# A minibinder against a Streptomyces diphosphohydrolase domain

The target was a Streptomyces protein annotated as containing a dATP/dGTP diphosphohydrolase N-terminal domain. Its site was largely helical, a stretch of alanines, leucines and valines bordered by charged residues and loops. All structures and binding outcomes here came from computational prediction, and none was measured.

Target sequence: MTHHEVTLLHDNWPKKKADHFAAPAADPPAGFTYSDRTWDHYPGVTGTREAPTLFHAITEVAAEVASRHGVLLNDAGIEKPAEWIDEETNQQTVAHLLLAAVHRAAYCGLTVDDLVGLLRSVEPAFPQAGPGSDRPFV

Starting binder, 67 residues: SDKEEFIDYLLQLLTVLANANPGPRGDAIADKFQSFLSRVFDEDIKLKKLKVVNRFGRIVDRYIVDN

Structure prediction before any mutation:
């Protein structure tokens, strides 16, 4: 278990009214602070989470906000993710891209089951379930 | 469109996963993504792999729709 710094935000697409984020603002995840100006422009939360990997930390916080408040924070702080392919950022990049894709899928009429089917088919490419996994997304 | 943006994010994810799993494993991952996209949009979607330079100056594979 390691403490991970996590930033999650909404990338302002589609535009949401400010009251959309009122619930996560009033009740952010433990150890997190809400700001409507994360990185100057974005509603979001920042904080730390103890987890086996950065991927677990990001996805657990995103899931907590979604389940508790019905709000999807769809951006994990990677600008132009494909331009940053290397070992050091792969977990954050994968988490970012999954959140972004899930967000857009809803607007394309795709279901969670559609996406789960794809993810299951490539499961070995993702980190192992369990503590201390150091297998990269190689 | 939302479809175009979804496909773009999905291909960026494929790019990350395939570069993290080079060789035949990466090719298999790409085939799964291609089959998925073709099925869910009911189209004959084909992907192709390009060599591009990332922000670190490294040559990496990138996947795009082959039109």
């Amino acid at each position: 278990m390691t403490h991970h710094e996590v930033t999650l935000l909404h990338d302002n697409w589609p535009k949401k009214k400010a009251d959309h984020f009122a619930a996560p603002a009033a009740d952010p995840p433990a150890g997190f602070t809400y700001s409507d100006r994360t990185w100057d422009h974005y509603p979001g939360v920042t904080g730390t989470r103890e987890a086996p990997t950065l991927f677990h930390a990001i996805t657990e916080v995103a899931a907590e906000v979604a389940s508790r408040h019905g709000v999807l924070l769809n951006d994990a702080g990677i600008e132009k993710p494909a331009e940053w392919i290397d070992e050091e950022t792969n977990q954050q990049t994968v988490a970012h891209l999954l959140l972004a894709a899930v967000h857009r899928a809803a607007y394309c009429g795709l279901t969670v089951d559609d996406l789960v089917g794809l993810l299951r088919s490539v499961e070995p490419a993702f980190p192992q379930a369990g503590p201390g996994s150091d297998r990269p997304f190689v | 469109s939302d479809k175009e943006e979804f496909i773009d994010y999905l291909l960026q994810l494929l790019t990350v996963l395939a570069n993290a799993n080079p060789g035949p494993r990466g090719d298999a991952i790409a085939d799964k993504f291609q089959s998925f996209l073709s099925r869910v949009f009911d189209e004959d979607i084909k992907l192709k792999k390009l060599k591009v330079v990332n922000r670190f100056g490294r040559i990496v594979d990138r996947y795009i729709v082959d039109n």

Each design was made from, and compared with, the best so far, called the reference. Below, Asp11, Trp13 and residues numbered above 80 belong to the target, and all others to the binder.

## The helical face and its borders

Design 1 changed Phe6 to Leu, Gln12 to Phe and Phe36 to Tyr, which rendered the binder far less potent in prediction. In the first helix, Phe6 had lain against the target's Ala101, Arg104, Ala105, Cys108, Leu110 and Leu115, and the smaller leucine fell short of the last two. Phe12 gave up glutamine's hydrogen bond to the Ala82 backbone, while Tyr36 gained one to the Asp114 backbone. Either loss might have outweighed that gain.

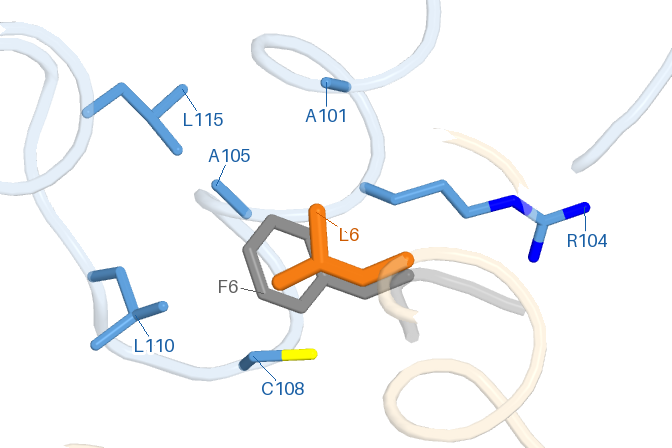
Phe6 to Leu beside Ala101, Leu110 and Leu115, with the old side chain gray, the new one orange and target residues blue. These views use one predicted model apiece and draw its polar contacts as dashes; the discussion ignores those that don't recur across predictions.

When design 2 introduced Phe36 to Ala, looser binding was predicted. The ring, on the second helix, had rested on the target's Asp114 and Leu118. Alanine only grazed the surface, and neighboring Phe33 also lost Leu118, suggesting that this hydrophobic patch needed a large side chain to cover it.

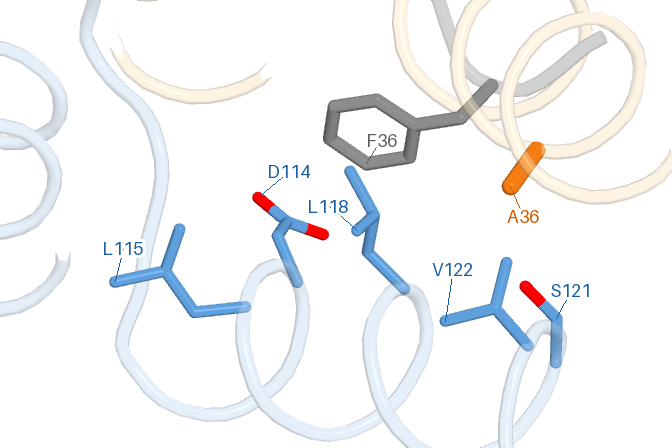
Phe36 to Ala near the target's Asp114, Leu118 and Val122.

With Tyr9 to Glu, Leu17 to Phe and Phe56 to Gln in place, design 3 was predicted to roughly match the reference. Glu9 traded tyrosine's packing on the target's Ala101 and Arg104 for a salt bridge to that arginine. Phe17 reached beyond Phe126 to Val94, Leu119 and Phe137, while Gln56 let go of Trp84 and Asp86. Gains and losses may have cancelled.

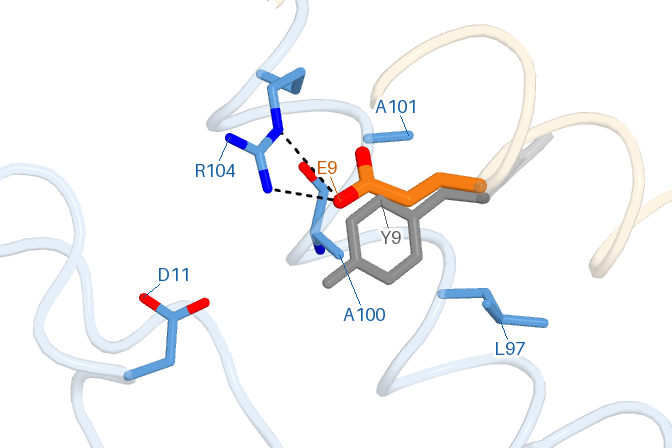
Tyr9 to Glu near the target's Ala100, Ala101 and Arg104.

In design 4, Phe6 to Tyr, Asn21 to Val and Val40 to Tyr left the binder far less potent in the model. Tyr6 lost the target's Leu115 and brought a hydroxyl into largely nonpolar surroundings, a possible cost. Val21 touched Phe126 in place of Ala125, and Tyr40 added hydrogen bonds to the backbone from Cys108 to Leu110. No change could be blamed alone.

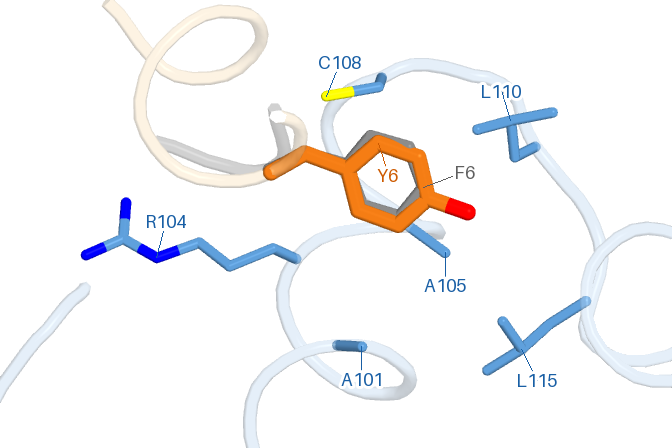
Phe6 to Tyr among the target's Ala105, Cys108, Leu110 and Leu115.

Design 5 introduced Asp2 to Asn, Phe36 to Trp and Arg58 to Lys, and the prediction was tighter binding. Asn2 replaced a salt bridge to the target's Arg104 with hydrogen bonds to that residue and the Tyr107 backbone. Trp36 extended the ring's packing to Leu115 and hydrogen-bonded to the Asp114 backbone. Lys58 brushed Asp86 and Glu87, where arginine had made no lasting contact. All three were carried into the new reference, their separate contributions unknown.

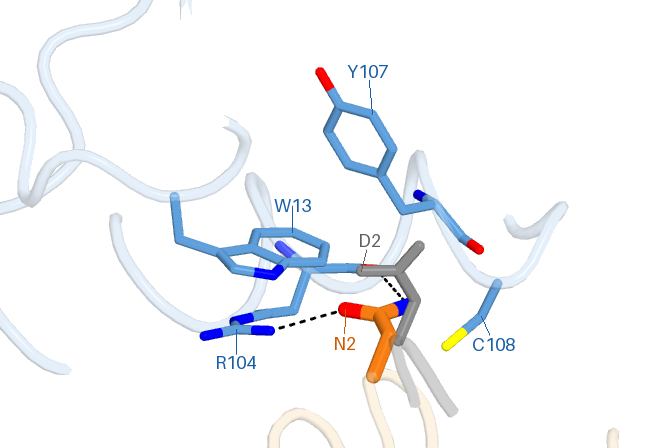
Asp2 to Asn beside the target's Trp13, Arg104 and Tyr107.

## Around Trp84 and Ile85

With Phe56 to His, design 6 performed about as well as the reference in prediction. The binder's loop lost its packing on the target's Trp84, and histidine merely skimmed Asp86. That aromatic contact appeared dispensable.

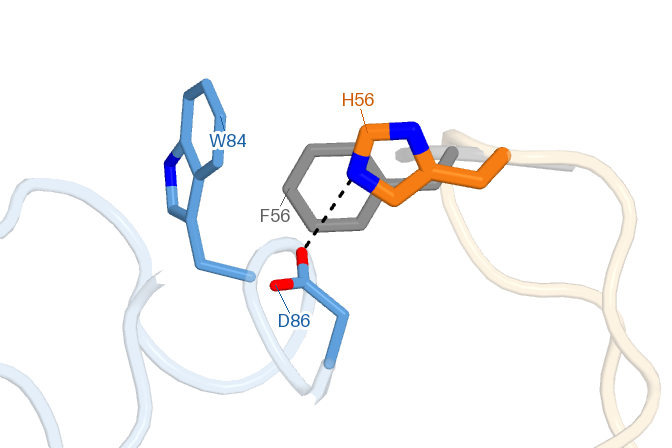
Phe56 to His near the target's Trp84 and Asp86.

Thr15 to Ser, the only change in design 7, rendered the binder far more potent by prediction. Both side chains touched the target's Ile85, so local contacts did not explain the gain. Nearby, Leu13 picked up Leu97 and Phe126, and Leu17 picked up Ala125, although some contacts elsewhere lapsed. Removing threonine's branching methyl may have let the first helix settle better. This design became the reference.

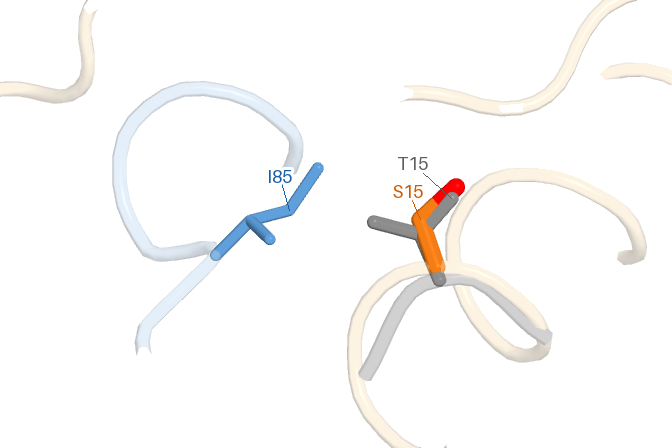
Thr15 to Ser beside the target's Ile85.

## The first helix and its neighbors

Introducing Asn2 to Leu in design 8 gave looser predicted binding. Leucine still touched the target's Trp13, but lost the packing on Tyr107 and the hydrogen bonds to Arg104 and the Tyr107 backbone. This end of the helix seemed to need a polar side chain.

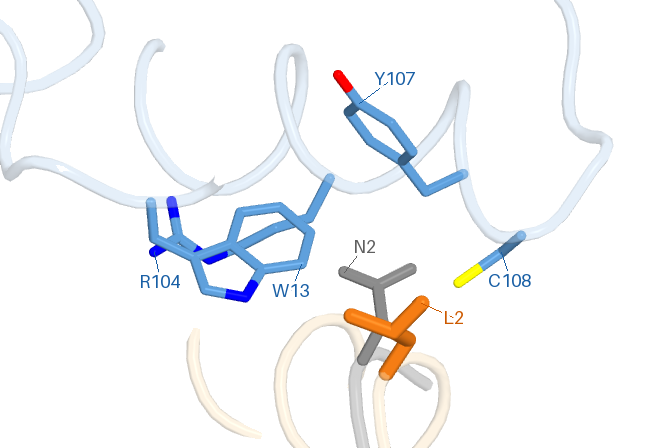
Asn2 to Leu near the target's Trp13, Arg104 and Tyr107.

With Glu5 to Gln, Phe6 to Trp and Ala20 to Lys, design 9 was predicted to fall far below the reference. Gln5 still lay against the target's Arg104, and Lys20, like alanine, scarcely met the target. Trp6 reached Leu115 and hydrogen-bonded to the Ala101 backbone, but Asn2 lost packing on Tyr107 and Tyr9 lost Ala101. The larger ring may have displaced its neighbors, though it was not tested alone.

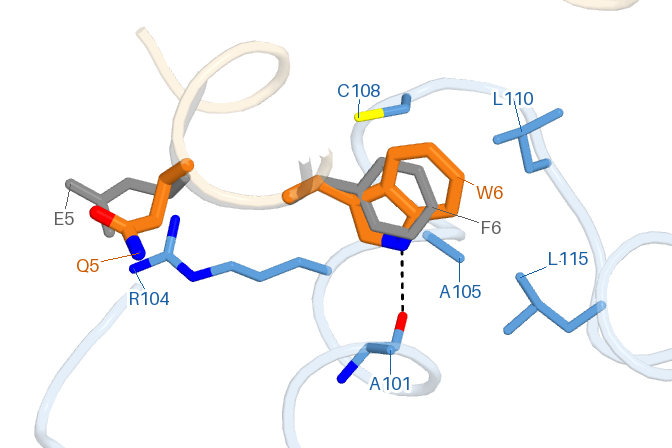
Phe6 to Trp and Glu5 to Gln near the target's Ala101, Arg104 and Leu115.

Design 10 combined Tyr9 to His, Ala20 to Glu and Lys32 to Arg, making the binder far less potent in the model. His9 kept the target's Ala100 but lost Ala101 and Arg104, without the salt bridge glutamate had formed there. Glu20 put a negative charge near Asp86, and Arg32 lost Ser121. Thinner packing and charge repulsion were both plausible causes.

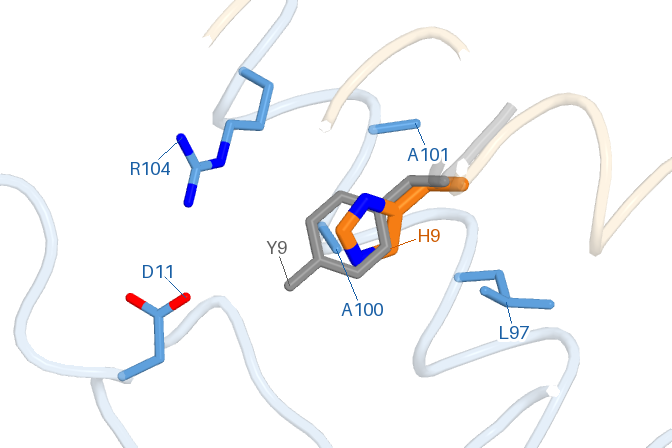
Tyr9 to His near the target's Ala100, Ala101 and Arg104.

When design 11 introduced Glu5 to Asp, Leu13 to Phe and Phe33 to Tyr, predicted binding loosened. Asp5 gained a salt bridge to the target's Arg104, Phe13 added Leu98, and Tyr33 kept Leu118 and Val122. Asn2 lost its hydrogen bond to the Tyr107 backbone, but otherwise the contacts offered little explanation.

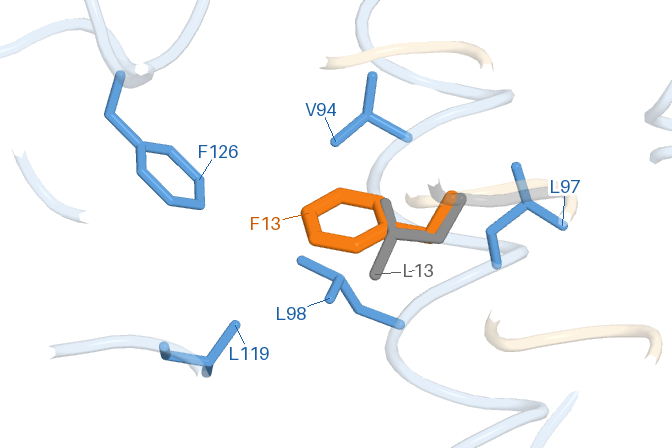
Leu13 to Phe among the target's Leu97, Leu98 and Phe126.

With Lys3 to Ala, design 12 was predicted to match the reference. Neither side chain did more than graze the target's Cys108, consistent with a position that contributed little.

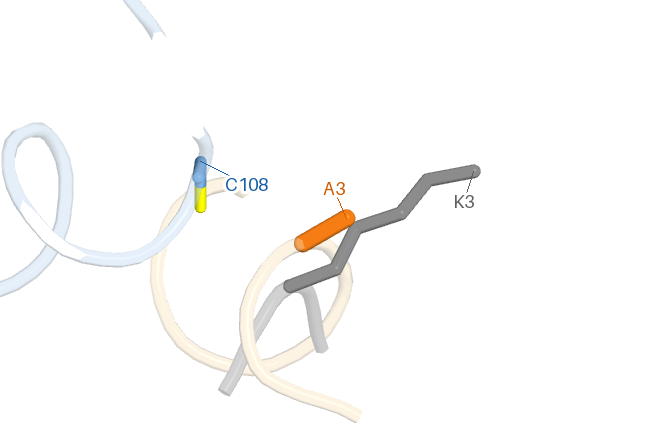
Lys3 to Ala near the target's Cys108.

## The acidic loop

Lys58 to His, in design 13, left the binder's predicted potency about the same. In the current reference, this strand lysine formed salt bridges with the target's Asp86 and Glu87. Histidine instead packed against Asp86 and hydrogen-bonded to it, apparently an adequate substitute for the charge pairing.

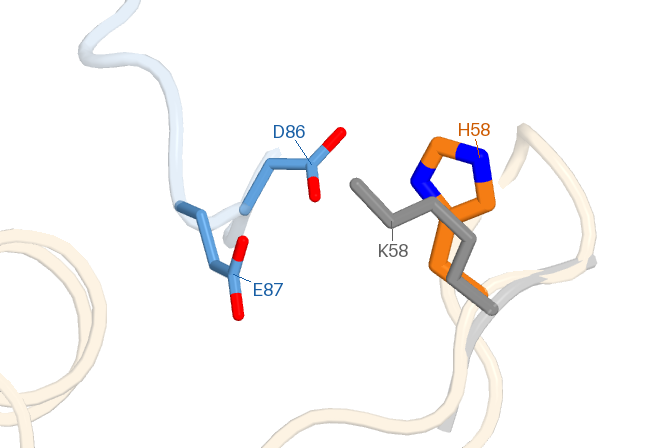
Lys58 to His beside the target's Asp86 and Glu87.

## Along both binder helices

Design 14 introduced Asn2 to Asp, Asn21 to Leu and Trp36 to Phe, and predicted binding held steady. Asp2 recovered its salt bridge to the target's Arg104, Phe36 gave up Leu115 and the Asp114 hydrogen bond, and Leu21 added Phe126. Two changes from design 5 were thus undone at no net cost, so either they mattered little here or Leu21 compensated.

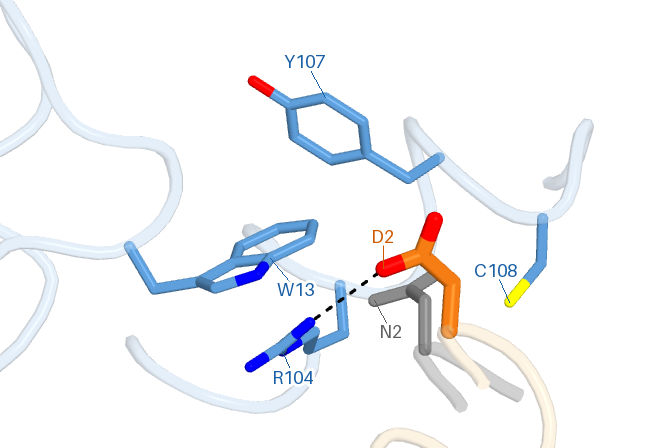
Asn2 to Asp beside the target's Trp13, Arg104 and Tyr107.

With Asn2 to Ile, Phe6 to Ile and Arg39 to Tyr, design 15 underperformed the reference in prediction. Ile2 packed on the target's Trp13, Tyr107 and Cys108 but, like leucine, formed no hydrogen bonds. Ile6 failed to reach Leu110, and position 39 stayed clear of the target. The result fitted the earlier losses at positions 2 and 6 without separating them.

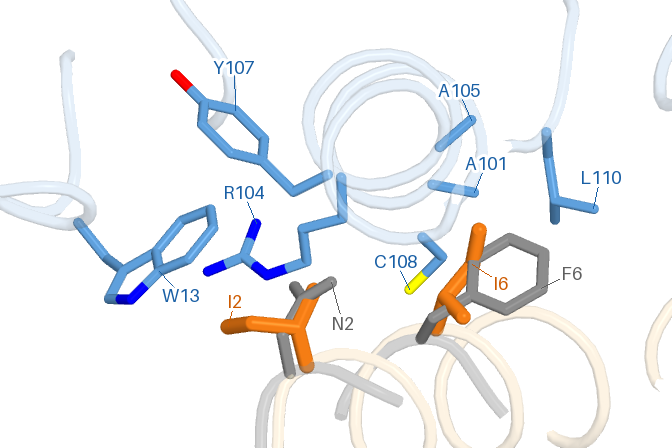
Phe6 to Ile and Asn2 to Ile near the target's Arg104, Tyr107 and Leu110.

In design 16, Ser15 to Ile, Val16 to Leu and Phe41 to Met rendered the modelled binder far less potent. Ile15 lost the target's Ile85, Leu16 kept it, and Met41 touched Leu110 instead of Cys108. The Phe126 and Ala125 contacts that had arrived with serine disappeared. This suggested again that branching at position 15 was unfavorable, although the other changes may have contributed.

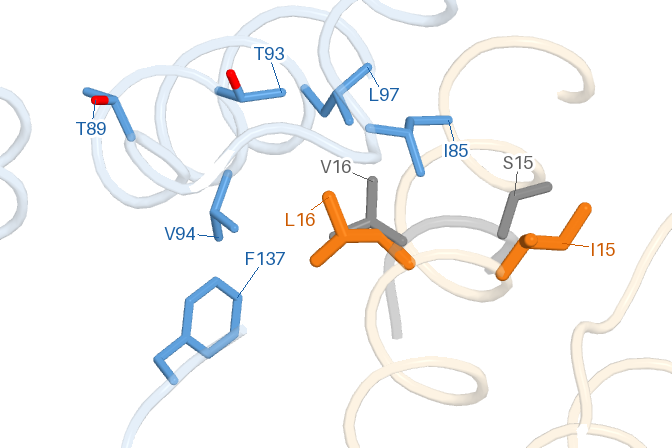
Val16 to Leu and Ser15 to Ile near the target's Ile85, Thr89 and Val94.

Introducing Leu10 to Ile in design 17 gave steady predicted binding. Leucine had packed on the target's Leu118, whereas its isomer only brushed Ala101, Leu115 and Leu118. Close packing at this position seemed unnecessary.

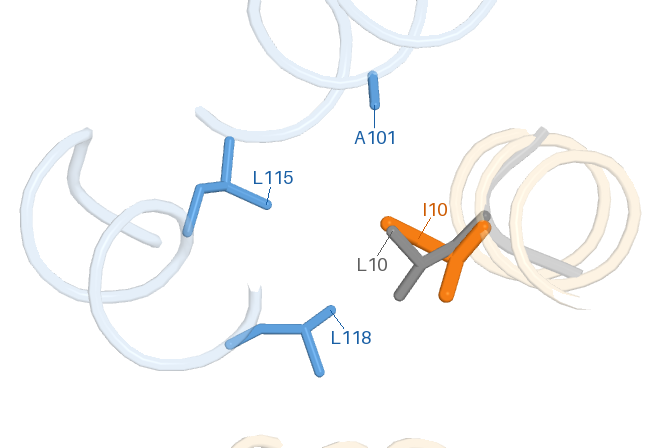
Leu10 to Ile near the target's Ala101, Leu115 and Leu118.

## The whole interface

The best binder overall was design 7, carrying Asp2 to Asn, Thr15 to Ser, Phe36 to Trp and Arg58 to Lys. It was predicted to bind far better than the starting design, with a confidently modelled interface.

Final sequence: SNKEEFIDYLLQLLSVLANANPGPRGDAIADKFQSWLSRVFDEDIKLKKLKVVNRFGKIVDRYIVDN

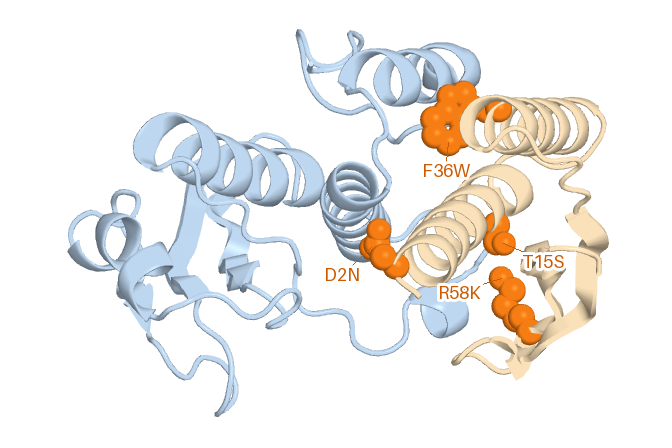
The final complex, with the target pale blue, the binder pale orange and side chains that differ from the start as orange spheres.

The predictions favored a hydrophobic core in which the binder's Phe6, Tyr9, Leu13, Leu17, Phe33 and Trp36 covered the target's helices from Leu97 to Phe126. Position 36 needed bulk, with Trp or Phe serving. Phe was the safest choice at position 6, since every replacement fared worse, though always alongside other changes. Position 2 favored Asn or Asp facing the target's Arg104, and position 15 favored small, unbranched Ser beside Ile85. Positions 3, 10, 56 and 58 tolerated the substitutions tried singly.

The predictions argued against an aliphatic residue at position 2, alanine at 36 and branching at 15. Extra contacts alone did not reliably improve a design.